Engineer: What kind of surface does this nanobody cover on its target, a protein-tyrosine-phosphatase from Neptunomonas? These are the chains I'm starting from, with residues counted straight along each one rather than in an antibody scheme.

Target sequence: MLRRIFEKVLKSEPESKVLVVCMENICRSPMAEGALKRQLELAGVGTRVKVESAGVIVSAPRSLPDVRAVSVSQTWNIDIRKVRSRKISTEDFFDYDYILAADQPVLNKLIAIKPANAHAVLSLFLTFAGNNEHADLPDPYFGTRAGFETIMDLIGGAAPSIVDRIVQEKLTPKG

Starting nanobody: QVQLQESGGGLVQAGGSLRLSCAASGNDVSLLNIGWYRQAPGKEREFVAAIRVMYEDIYADSVKGRFTISRDNAKNTVYLQMNSLKPEDTAVYYCASGPGRYWGQGTQVTVSS

Computed backbone of the complex, before any changes:
């Protein structure tokens, strides 16, 4: 009885949690959150890994994603319209296994604010995916729709490798 | 909630200079990415320059070397210094911050030949 209750509690909670972080949480990180969720569903592990997103400097909390981010994500069958911007909190460094930064300036900020005793692994999103050609997801905000399409290509290309790594490192094998 | 107010527009002869101001309230300008945009009659709004919290300033190719964006944290204001002005710089200039959800009211710049 005690083991079955314990096993039921474990099944109701994700085995791993991933946070994607950009500057404002309105462009790159909502798109990446959506892409990772879709990839996790395709891999059959969507309930075992929780994915969220946040920003390091959020000037307008609870903002909708940028309309260009929404539009481009939709062409990939990814719906990010329910994401609301939020600032990363100290508690996130204890709650998440992986915190993946969109670019080096964001990563530097995360390193500066991470508590010394927090266990979260900090990395660049593309580096975590093993991308050797690109380290950063460039900020598309001041550009055109083409910049958002380029970012979505990078994110979509990286998502399978990121999911594979999380599954290998954190998910309990069934057999 | 951030509010932005443009000022400093006017009439100037070609080759002249103007400095536009974007005064912010409701948040510290040091925490904001602020962009300048412009719209000439019958044209689409286009990007001019941006000052960013953790990134280098950005300039449109058409204004590089002539325009300089800067920030004065004590006055909570971003400036756009426009030198060597040309008639094609004539437009209403807007500042905008954050997700692109808030625009200022704009300030008219007219460059006469």
């Amino acid at each position: 009885m005690l083991r079955r209750i314990f096993e039921k509690v474990l099944k109701s909670e994700p085995e791993s949690k991933v946070l994607v972080v950009c500057m404002e949480n309105i462009c790159r990180s909502p798109m990446a959150e959506g892409a990772l969720k879709r990839q996790l569903e395709l891999a059959g592990v969507g309930t075992r890994v929780k994915v969220e997103s946040a920003g390091v400097i959020v000037s307008a909390p609870r903002s909708l994603p940028d309309v260009r981010a929404v539009s481009v994500s939709q062409t990939w069958n990814i719906d990010i319209r329910k994401v609301r911007s939020r600032k990363i909190s100290t508690e996130d460094f204890f709650d998440y296994d992986y915190i993946l930064a969109a670019d080096q300036p964001v990563l530097n900020k995360l390193i500066a604010i991470k508590p010394a005793n927090a266990h979260a692994v900090l990395s660049l999103f593309l580096t975590f995916a093993g991308n050797n050609e690109h380290a950063d997801l460039p900020d598309p905000y001041f550009g055109t729709r083409a910049g958002f399409e380029t970012i979505m290509d990078l994110i979509g290309g990286a998502a399978p490798s990121i999911v594979d790594r999380i599954v290998q490192e954190k998910l309990t094998p069934k057999g | 909630q951030v509010q932005l107010q443009e000022s400093g527009g006017g009439l100037v002869q070609a080759g002249g200079s103007l400095r536009l101001s974007c005064a912010a309230s409701g948040n510290d300008v040091s925490l904001l990415n602020i962009g300048w945009y412009r719209q000439a009659p019958g044209k689409e709004r286009e990007f001019v320059a941006a000052i960013r919290v953790m990134y280098e300033d950005i300039y449109a190719d058409s204004v590089k070397g002539r325009f300089t964006i800067s920030r004065d944290n004590a006055k909570n204001t971003v400036y756009l210094q426009m030198n060597s002005l040309k008639p094609e710089d004539t437009a209403v200039y807007y500042c905008a911050s954050g997700p692109g959800r808030y625009w200022g009211q704009g300030t008219q710049v007219t460059v006469s030949s």

Analyst: Mostly loops, with a few helix residues. The target offers greasy spots at Met23, Ile26, Ile57, Pro105 and Phe142, among charges: Arg28 and Lys87 are positive, Glu24, Asp103 and Asp139 negative. In the starting design, the binder's Tyr55 hydrogen-bonds to the target's Arg28 and Asp103, Met54 sits on Met23 and Pro105, and several residues crowd Phe142. None of this has been tested at the bench: the structures and the outcomes are both computed.

Engineer: Can the variant with valine 29 to aspartate, valine 53 to alanine and proline 99 to threonine out-bind the starting design?

Analyst: Yes, it is predicted to, and it becomes the incumbent. In CDR1, Val29 had no steady contact; Asp29 forms a salt bridge with the target's Lys87 and hydrogen-bonds to the backbone of Val58. In CDR2, Ala53 keeps Ile57 but gives up Met23. In CDR3, Thr99 adds Glu24 and Ala60 to Pro99's contact with Ile26. The new charge pairing probably helps, though the three substitutions can't be separated.

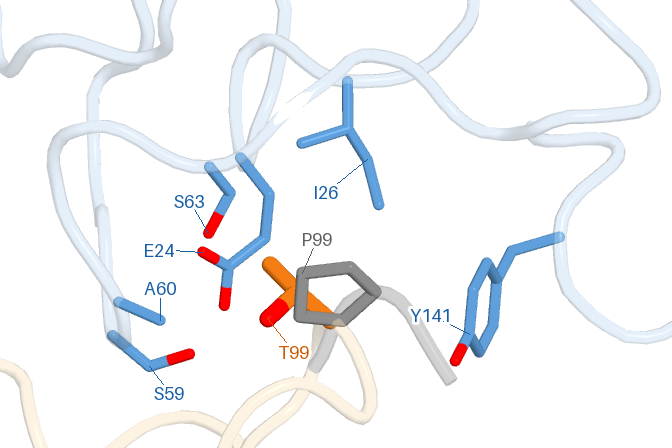
Proline 99 to threonine, with the old side chain in gray, the new one in orange and the target's Glu24, Ile26, Ser59, Ala60, Ser63 and Tyr141 in blue. Only one of the repeated predictions is pictured each time, with dashes for its possible hydrogen bonds; the text counts only contacts that most of the models share.

Engineer: True or false: asparagine 27 to methionine with tyrosine 55 to phenylalanine makes the incumbent a weaker binder.

Analyst: True, and by a large margin in the predictions, so the incumbent stays. Asn27, in CDR1, hydrogen-bonds to the backbone of the target's Ser59, and Tyr55, in CDR2, to Arg28 and Asp103. The model can't place this variant reliably, so its new contacts are unknown. Both substitutions remove polar groups that were in use, which is a likely reason.

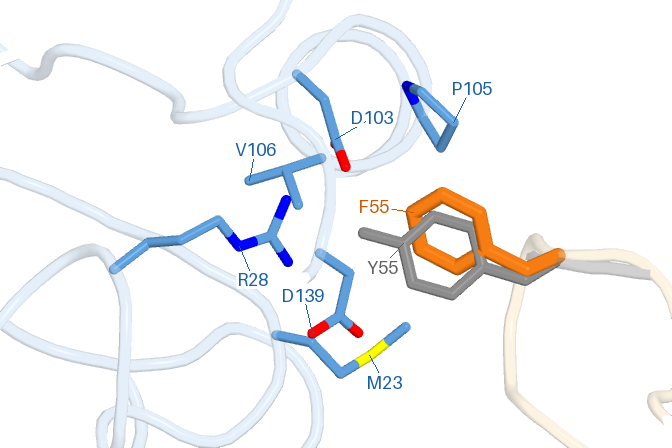
Tyrosine 55 to phenylalanine, laid onto the earlier design's pose, with the target's Met23, Arg28, Asp103, Pro105, Val106 and Asp139.

Engineer: Would alanine 53 to methionine plus glycine 98 to arginine cost the incumbent some of its binding?

Analyst: It would, heavily, according to the predictions; the incumbent is unchanged. Ala53 touches the target's Ile57 from CDR2, while Gly98, in CDR3, uses its backbone to hydrogen-bond with Ser59 and Tyr141. No dependable pose emerges for the variant. Both new side chains are much larger, so crowding is a plausible cause, but not one the model shows.

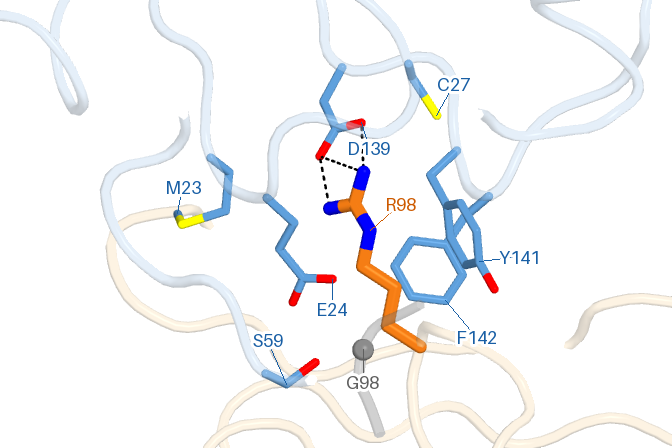
Glycine 98 to arginine, with the target's Met23, Glu24, Cys27, Ser59, Asp139, Tyr141 and Phe142.

Engineer: Next, tyrosine 55 to proline with arginine 101 to glycine. Relative to the incumbent, tighter or looser?

Analyst: Much looser, by prediction, and it is set aside. Tyr55 loses its ring and hydroxyl together. Arg101, in CDR3, rests on the target's Ala60 and Ser63 and hydrogen-bonds to the backbone of Pro61 and Arg62; glycine has no side chain to do that. The variant's own pose is too uncertain to read, but losing two polar anchors probably hurts.

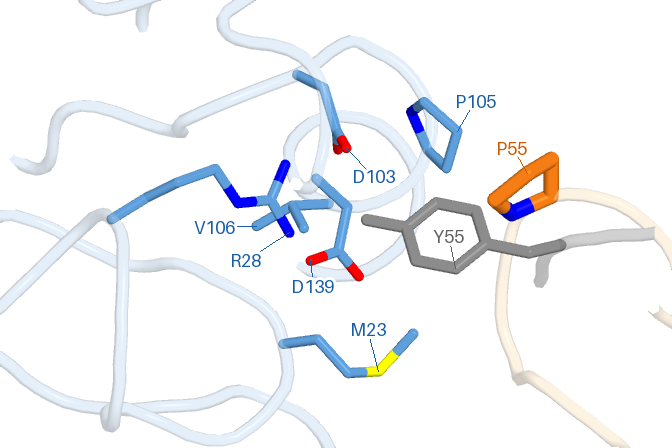
Tyrosine 55 to proline, laid onto the earlier design's pose, with the target's Met23, Arg28, Asp103, Pro105, Val106 and Asp139.

Engineer: Say we engineer serine 30 to alanine and methionine 54 to leucine into the incumbent. Gain, loss, or no real change?

Analyst: A predicted gain, and this variant is the new incumbent. Residue 30, in CDR1, only grazes the target's Ser59 before and after. At 54, in CDR2, leucine holds Met23, Pro105 and Lys109 as methionine did, and trades Val56 for Ile57. Nearby, Tyr55 picks up Asp139 and Thr99 gains a hydrogen bond to Ser63. Leucine suits this oily patch, but the contacts don't show which substitution matters.

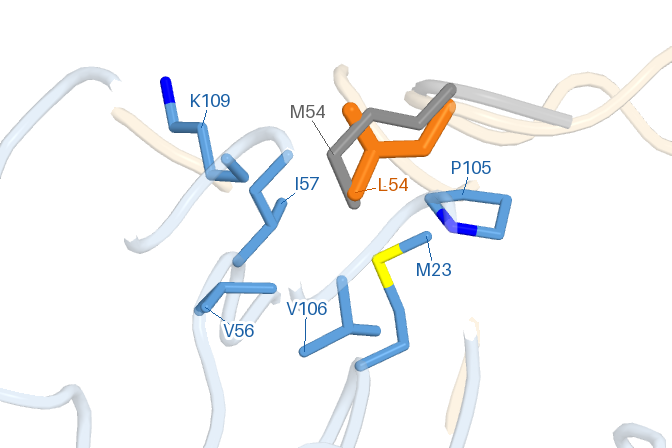
Methionine 54 to leucine, with the target's Met23, Val56, Ile57, Pro105, Val106 and Lys109.

Engineer: Can the variant with aspartate 29 to serine and tyrosine 102 to threonine out-bind the incumbent?

Analyst: No, the predictions put it far behind, and the incumbent stands. Ser29 only brushes the target's Val58 and Ser59, losing the salt bridge with Lys87 and the hydrogen bond to Val58's backbone. Tyr102, in CDR3, lies against Ala60; Thr102 reaches nothing steadily. The missing negative charge is a likely part of the loss, with the share of each substitution unknown.

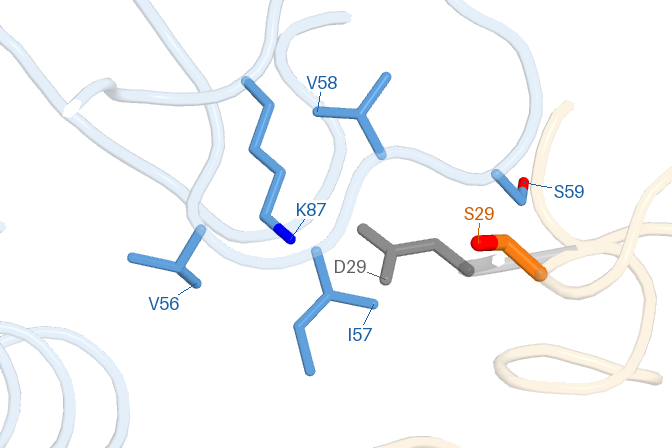
Aspartate 29 to serine, with the target's Val56, Ile57, Val58, Ser59 and Lys87.

Engineer: True or false: aspartate 29 to serine, arginine 52 to glycine and leucine 54 to glutamate together make a weaker binder.

Analyst: True, by a wide predicted margin, so nothing is carried forward. In the incumbent, Asp29 pairs with the target's Lys87, Arg52 in CDR2 pairs with Asp139 and lies on Phe142, and Leu54 covers Met23, Ile57 and Pro105. The variant has no pose worth interpreting. Two salt bridges are given up and a charge enters a greasy patch, each of which could plausibly hurt.

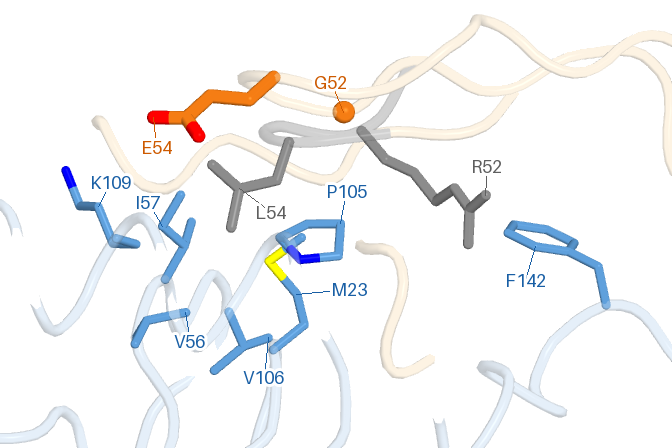
Leucine 54 to glutamate and arginine 52 to glycine, laid onto the earlier design's pose, with the target's Met23, Val56, Ile57, Pro105, Val106, Lys109 and Phe142.

Engineer: Would asparagine 33 to isoleucine with serine 97 to alanine cost the incumbent binding?

Analyst: Yes, a clear loss is predicted, and the incumbent holds. Asn33, in CDR1, hydrogen-bonds to the target's Glu24. Ile33 still lies against Glu24 and adds Met23 and Ile57, but can't make that bond. Ser97, in CDR3, had only faint contact with Ser59 and Ala60, and Ala97 has none that lasts. Extra greasy contact probably doesn't repay the lost polar partner for Glu24.

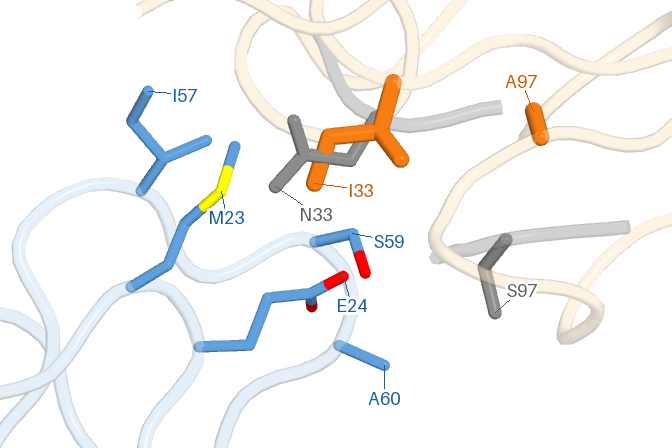
Asparagine 33 to isoleucine and serine 97 to alanine, with the target's Met23, Glu24, Ile57, Ser59 and Ala60.

Engineer: Tyrosine 55 to aspartate together with tyrosine 102 to glycine: tighter or looser than the incumbent?

Analyst: Far looser, as modelled, and the incumbent remains. Tyr55 touches the target's Met23, Pro105 and Asp139 and hydrogen-bonds to Arg28 and Asp103. Asp55 keeps none of that and leaves its negative charge near Asp103, a probable source of repulsion. Gly102 also loses Tyr102's contact with Ala60.

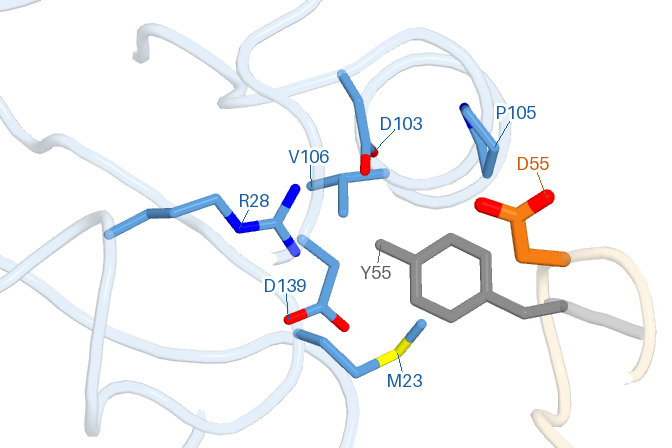
Tyrosine 55 to aspartate, with the target's Met23, Arg28, Asp103, Pro105, Val106 and Asp139.

Engineer: Now leucine 54 to isoleucine, serine 97 to valine and glycine 98 to arginine in one variant. Gain, loss, or no real change?

Analyst: A loss, the predictions say, so the incumbent keeps its place. Ile54 holds the target's Pro105 and gains Val106 but drops Met23, Ile57 and Lys109. Val97 settles on Ser59. Arg98 forms a salt bridge with Asp139, but Arg52 loses its own with that residue, and Arg98 also sits near the positive Arg28. That swap, with like charges close together, may explain part of the drop.

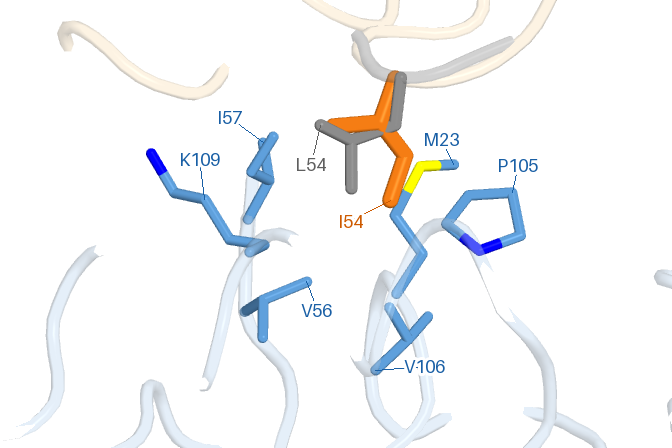
Leucine 54 to isoleucine, with the target's Met23, Val56, Ile57, Pro105, Val106 and Lys109.

Engineer: Can aspartate 29 to serine, isoleucine 58 to leucine and threonine 99 to tyrosine, taken together, beat the incumbent?

Analyst: No, the variant is predicted to fall short, and it is dropped. Tyr99 gains plenty, including contact with the target's Tyr141 and Phe142 and a hydrogen bond to Asp139. Leu58, in CDR2, still covers Phe142. But Ser29 loses Lys87, and Arg101 loses its hydrogen bonds to the backbone of Pro61 and Arg62. The new contacts seem not to make up for those polar losses.

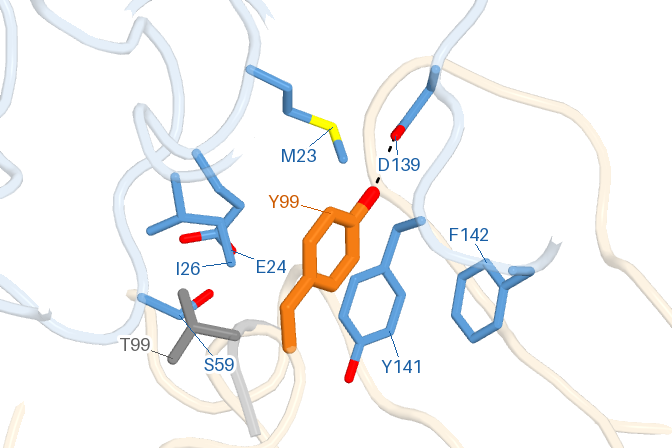
Threonine 99 to tyrosine, with the target's Met23, Glu24, Ile26, Ser59, Asp139, Tyr141 and Phe142.

Engineer: True or false: arginine 52 to lysine with alanine 53 to phenylalanine weakens the incumbent.

Analyst: True; the predicted drop is large, and the incumbent stays. Lys52 retains both the salt bridge with the target's Asp139 and the contact with Phe142. Phe53 even adds Met23 and Lys109 to Ile57. Meanwhile Asp29 loses its packing against Lys87, Leu54 loses Ile57, and Gly98 loses its backbone hydrogen bond to Ser59. The bulk of Phe53 may disturb these neighbours, though the contacts alone hardly account for so large a fall.

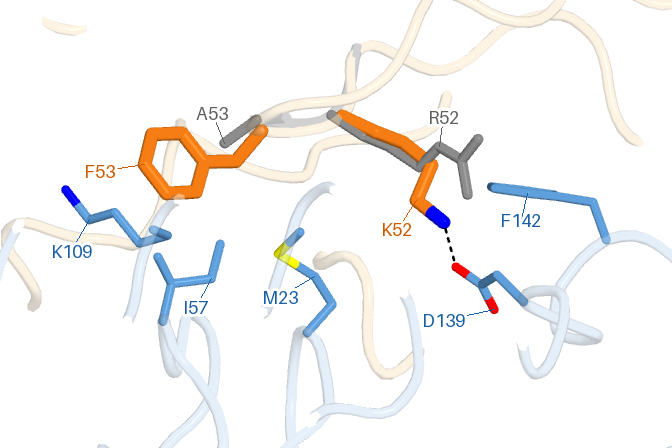
Alanine 53 to phenylalanine and arginine 52 to lysine, with the target's Met23, Ile57, Lys109, Asp139 and Phe142.

Engineer: Would leucine 54 to phenylalanine and isoleucine 58 to glutamate cost the incumbent binding?

Analyst: Yes, a great deal, on the predictions, so neither is kept. Phe54 still meets the target's Met23, Ile57 and Lys109 but loses Pro105. Glu58 still touches Phe142, as Ile58 did, yet it sets a charge against an aromatic ring where an oily side chain had been. That mismatch is a reasonable suspect, unproven because the substitutions came together.

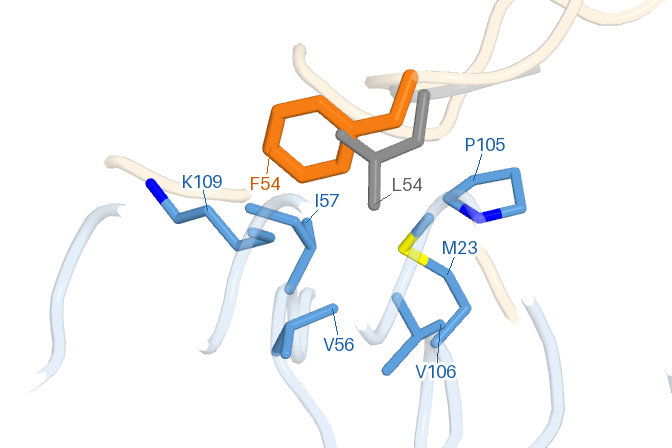
Leucine 54 to phenylalanine, with the target's Met23, Val56, Ile57, Pro105, Val106 and Lys109.

Engineer: Leucine 31 to isoleucine with leucine 32 to methionine, both in CDR1. Tighter or looser than the incumbent?

Analyst: Tighter, by prediction, and this variant takes over as the incumbent. The contacts say little about why. Residue 31 has no steady contact with the target either way, and residue 32 lies on Ile57 both before and after. The one gain is elsewhere, where Ala53 now also reaches Met23.

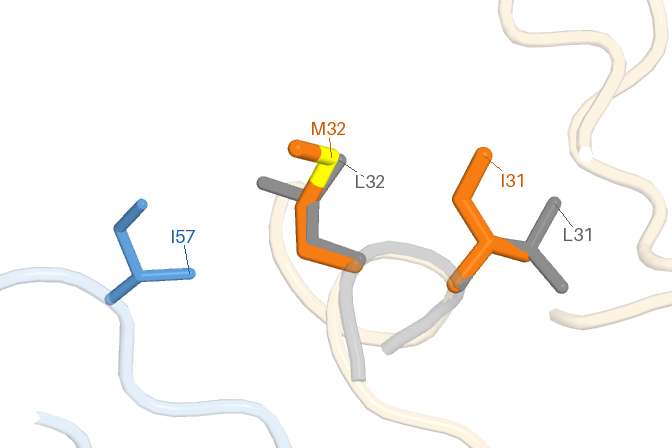
Leucine 32 to methionine and leucine 31 to isoleucine, with the target's Ile57.

Engineer: Say aspartate 29 becomes phenylalanine, asparagine 33 arginine and threonine 99 phenylalanine. Gain, loss, or no real change?

Analyst: A large predicted loss, leaving the incumbent in place. Phe29 still touches the target's Ile57 and Lys87, but without the salt bridge. Arg33 forms one with Asp139, while Arg52 loses its own there. Phe99 gains Tyr141 but loses the hydrogen bond to Ser63. Giving up Asp29's charge opposite Lys87 probably contributes.

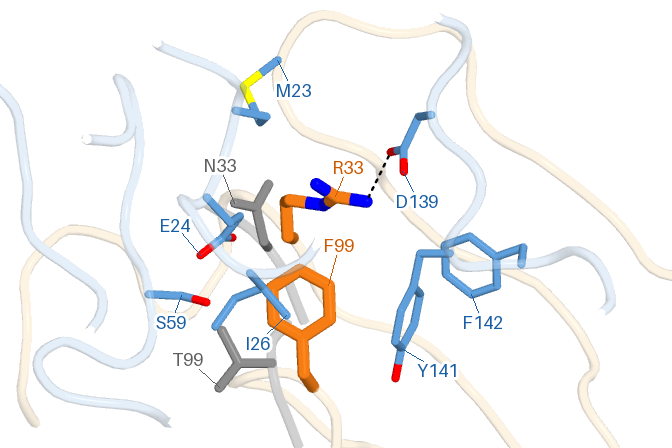
Threonine 99 to phenylalanine and asparagine 33 to arginine, with the target's Met23, Glu24, Ile26, Ser59, Asp139, Tyr141 and Phe142.

Engineer: Can the variant with alanine 30 to isoleucine, serine 97 to alanine and glycine 98 to arginine out-bind the incumbent?

Analyst: No, it is predicted to be far weaker, and the incumbent stays. Ile30 gains firmer contact with the target's Ser59, and Ala97 still grazes it. Arg98 pairs with Asp139 while Arg52 loses that pairing, and it again lies close to Arg28. Repulsion between those two positive charges is a likely cost.

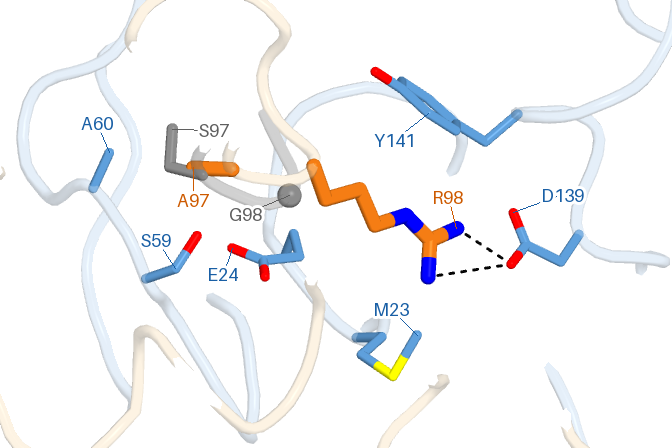
Glycine 98 to arginine and serine 97 to alanine, with the target's Met23, Glu24, Ser59, Ala60, Asp139 and Tyr141.

Engineer: True or false: leucine 54 to phenylalanine plus threonine 99 to isoleucine makes a weaker binder than the incumbent.

Analyst: True, a plain loss in the predictions, and the incumbent is kept. Phe54 swaps the target's Pro105 for Lys109. Ile99 stays on Glu24, Ile26 and Ala60 and gains a backbone hydrogen bond to Tyr141, but its side chain can't replace threonine's hydrogen bond to Ser63. That lost polar contact may matter.

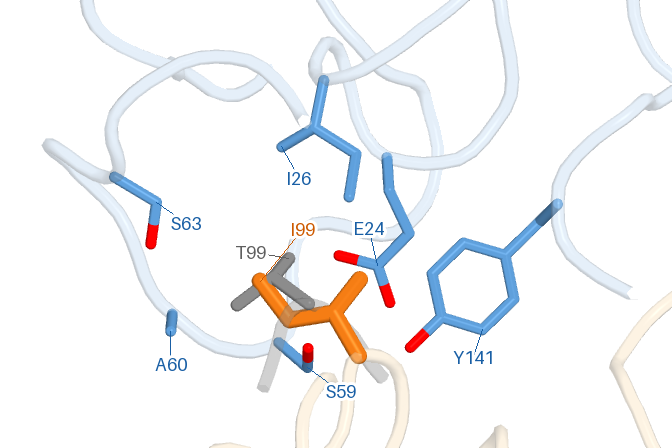
Threonine 99 to isoleucine, with the target's Glu24, Ile26, Ser59, Ala60, Ser63 and Tyr141.

Engineer: And arginine 52 to lysine, leucine 54 to asparagine and tyrosine 55 to phenylalanine: would they cost the incumbent binding?

Analyst: They would, and the predicted cost is large, so the incumbent is unchanged. Lys52 keeps the target's Phe142 but not the salt bridge with Asp139. Asn54 only skims Met23. Phe55 moves onto Phe142 and loses the hydrogen bonds to Arg28 and Asp103, as expected without a hydroxyl. Those polar losses plausibly drive much of the fall.

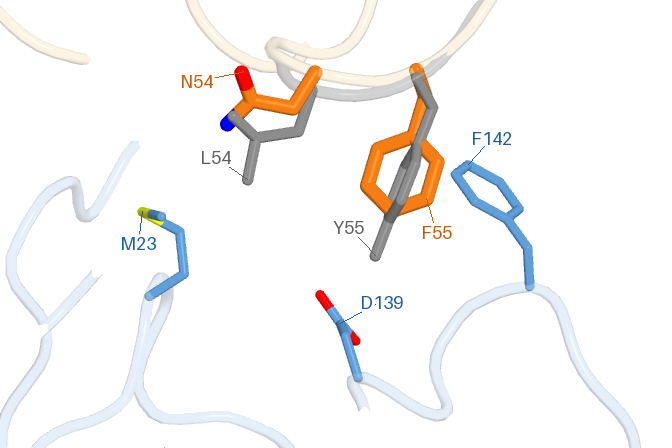
Tyrosine 55 to phenylalanine and leucine 54 to asparagine, with the old binder laid onto the new pose and the target's Met23, Asp139 and Phe142.

Engineer: Which design stands at the end?

Analyst: The one carrying isoleucine 31 and methionine 32 on top of the earlier gains. It is predicted to bind far more strongly than the starting design.

Final nanobody: QVQLQESGGGLVQAGGSLRLSCAASGNDDAIMNIGWYRQAPGKEREFVAAIRALYEDIYADSVKGRFTISRDNAKNTVYLQMNSLKPEDTAVYYCASGTGRYWGQGTQVTVSS

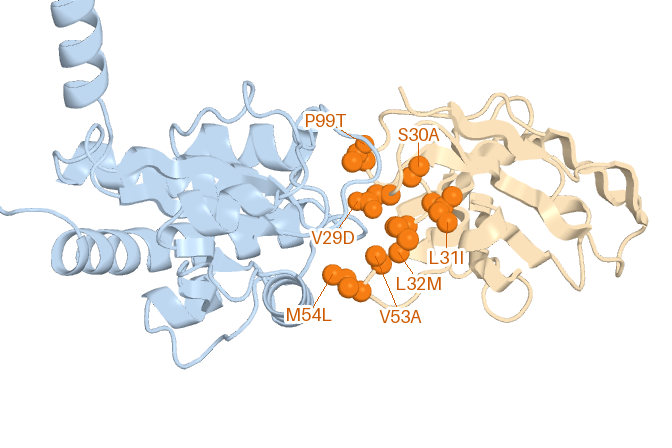
The whole final complex, with the target in pale blue, the binder in pale orange and the side chains that differ from the start as orange spheres.

Engineer: So what does this target want from a binder?

Analyst: The predictions favor a polar frame around a greasy middle. Position 55 wants tyrosine, ring and hydroxyl both, for Arg28 and Asp103: every variant with phenylalanine, proline or aspartate there falls far behind. Position 29 wants a negative charge for Lys87, and position 52 an arginine for Asp139 and Phe142. Asn33 suits Glu24, and Asn27 and Arg101 hold the loop backbone from Val58 to Arg62.

In the middle, leucine at 54 fits Met23, Ile57 and Pro105, and a small alanine at 53 sits well beside it. Position 58 should stay oily against Phe142. In CDR3, keep glycine at 98, where the backbone does the bonding, and threonine at 99, whose small side chain reaches Ser63.

Avoid a positive charge near Arg28, a negative one near Asp103, charge in the greasy patch, and bulk at 53 or 98. More contacts don't guarantee a better prediction, as tyrosine 99 and phenylalanine 53 show. Since every variant here combines substitutions, the blame at any single position remains an inference.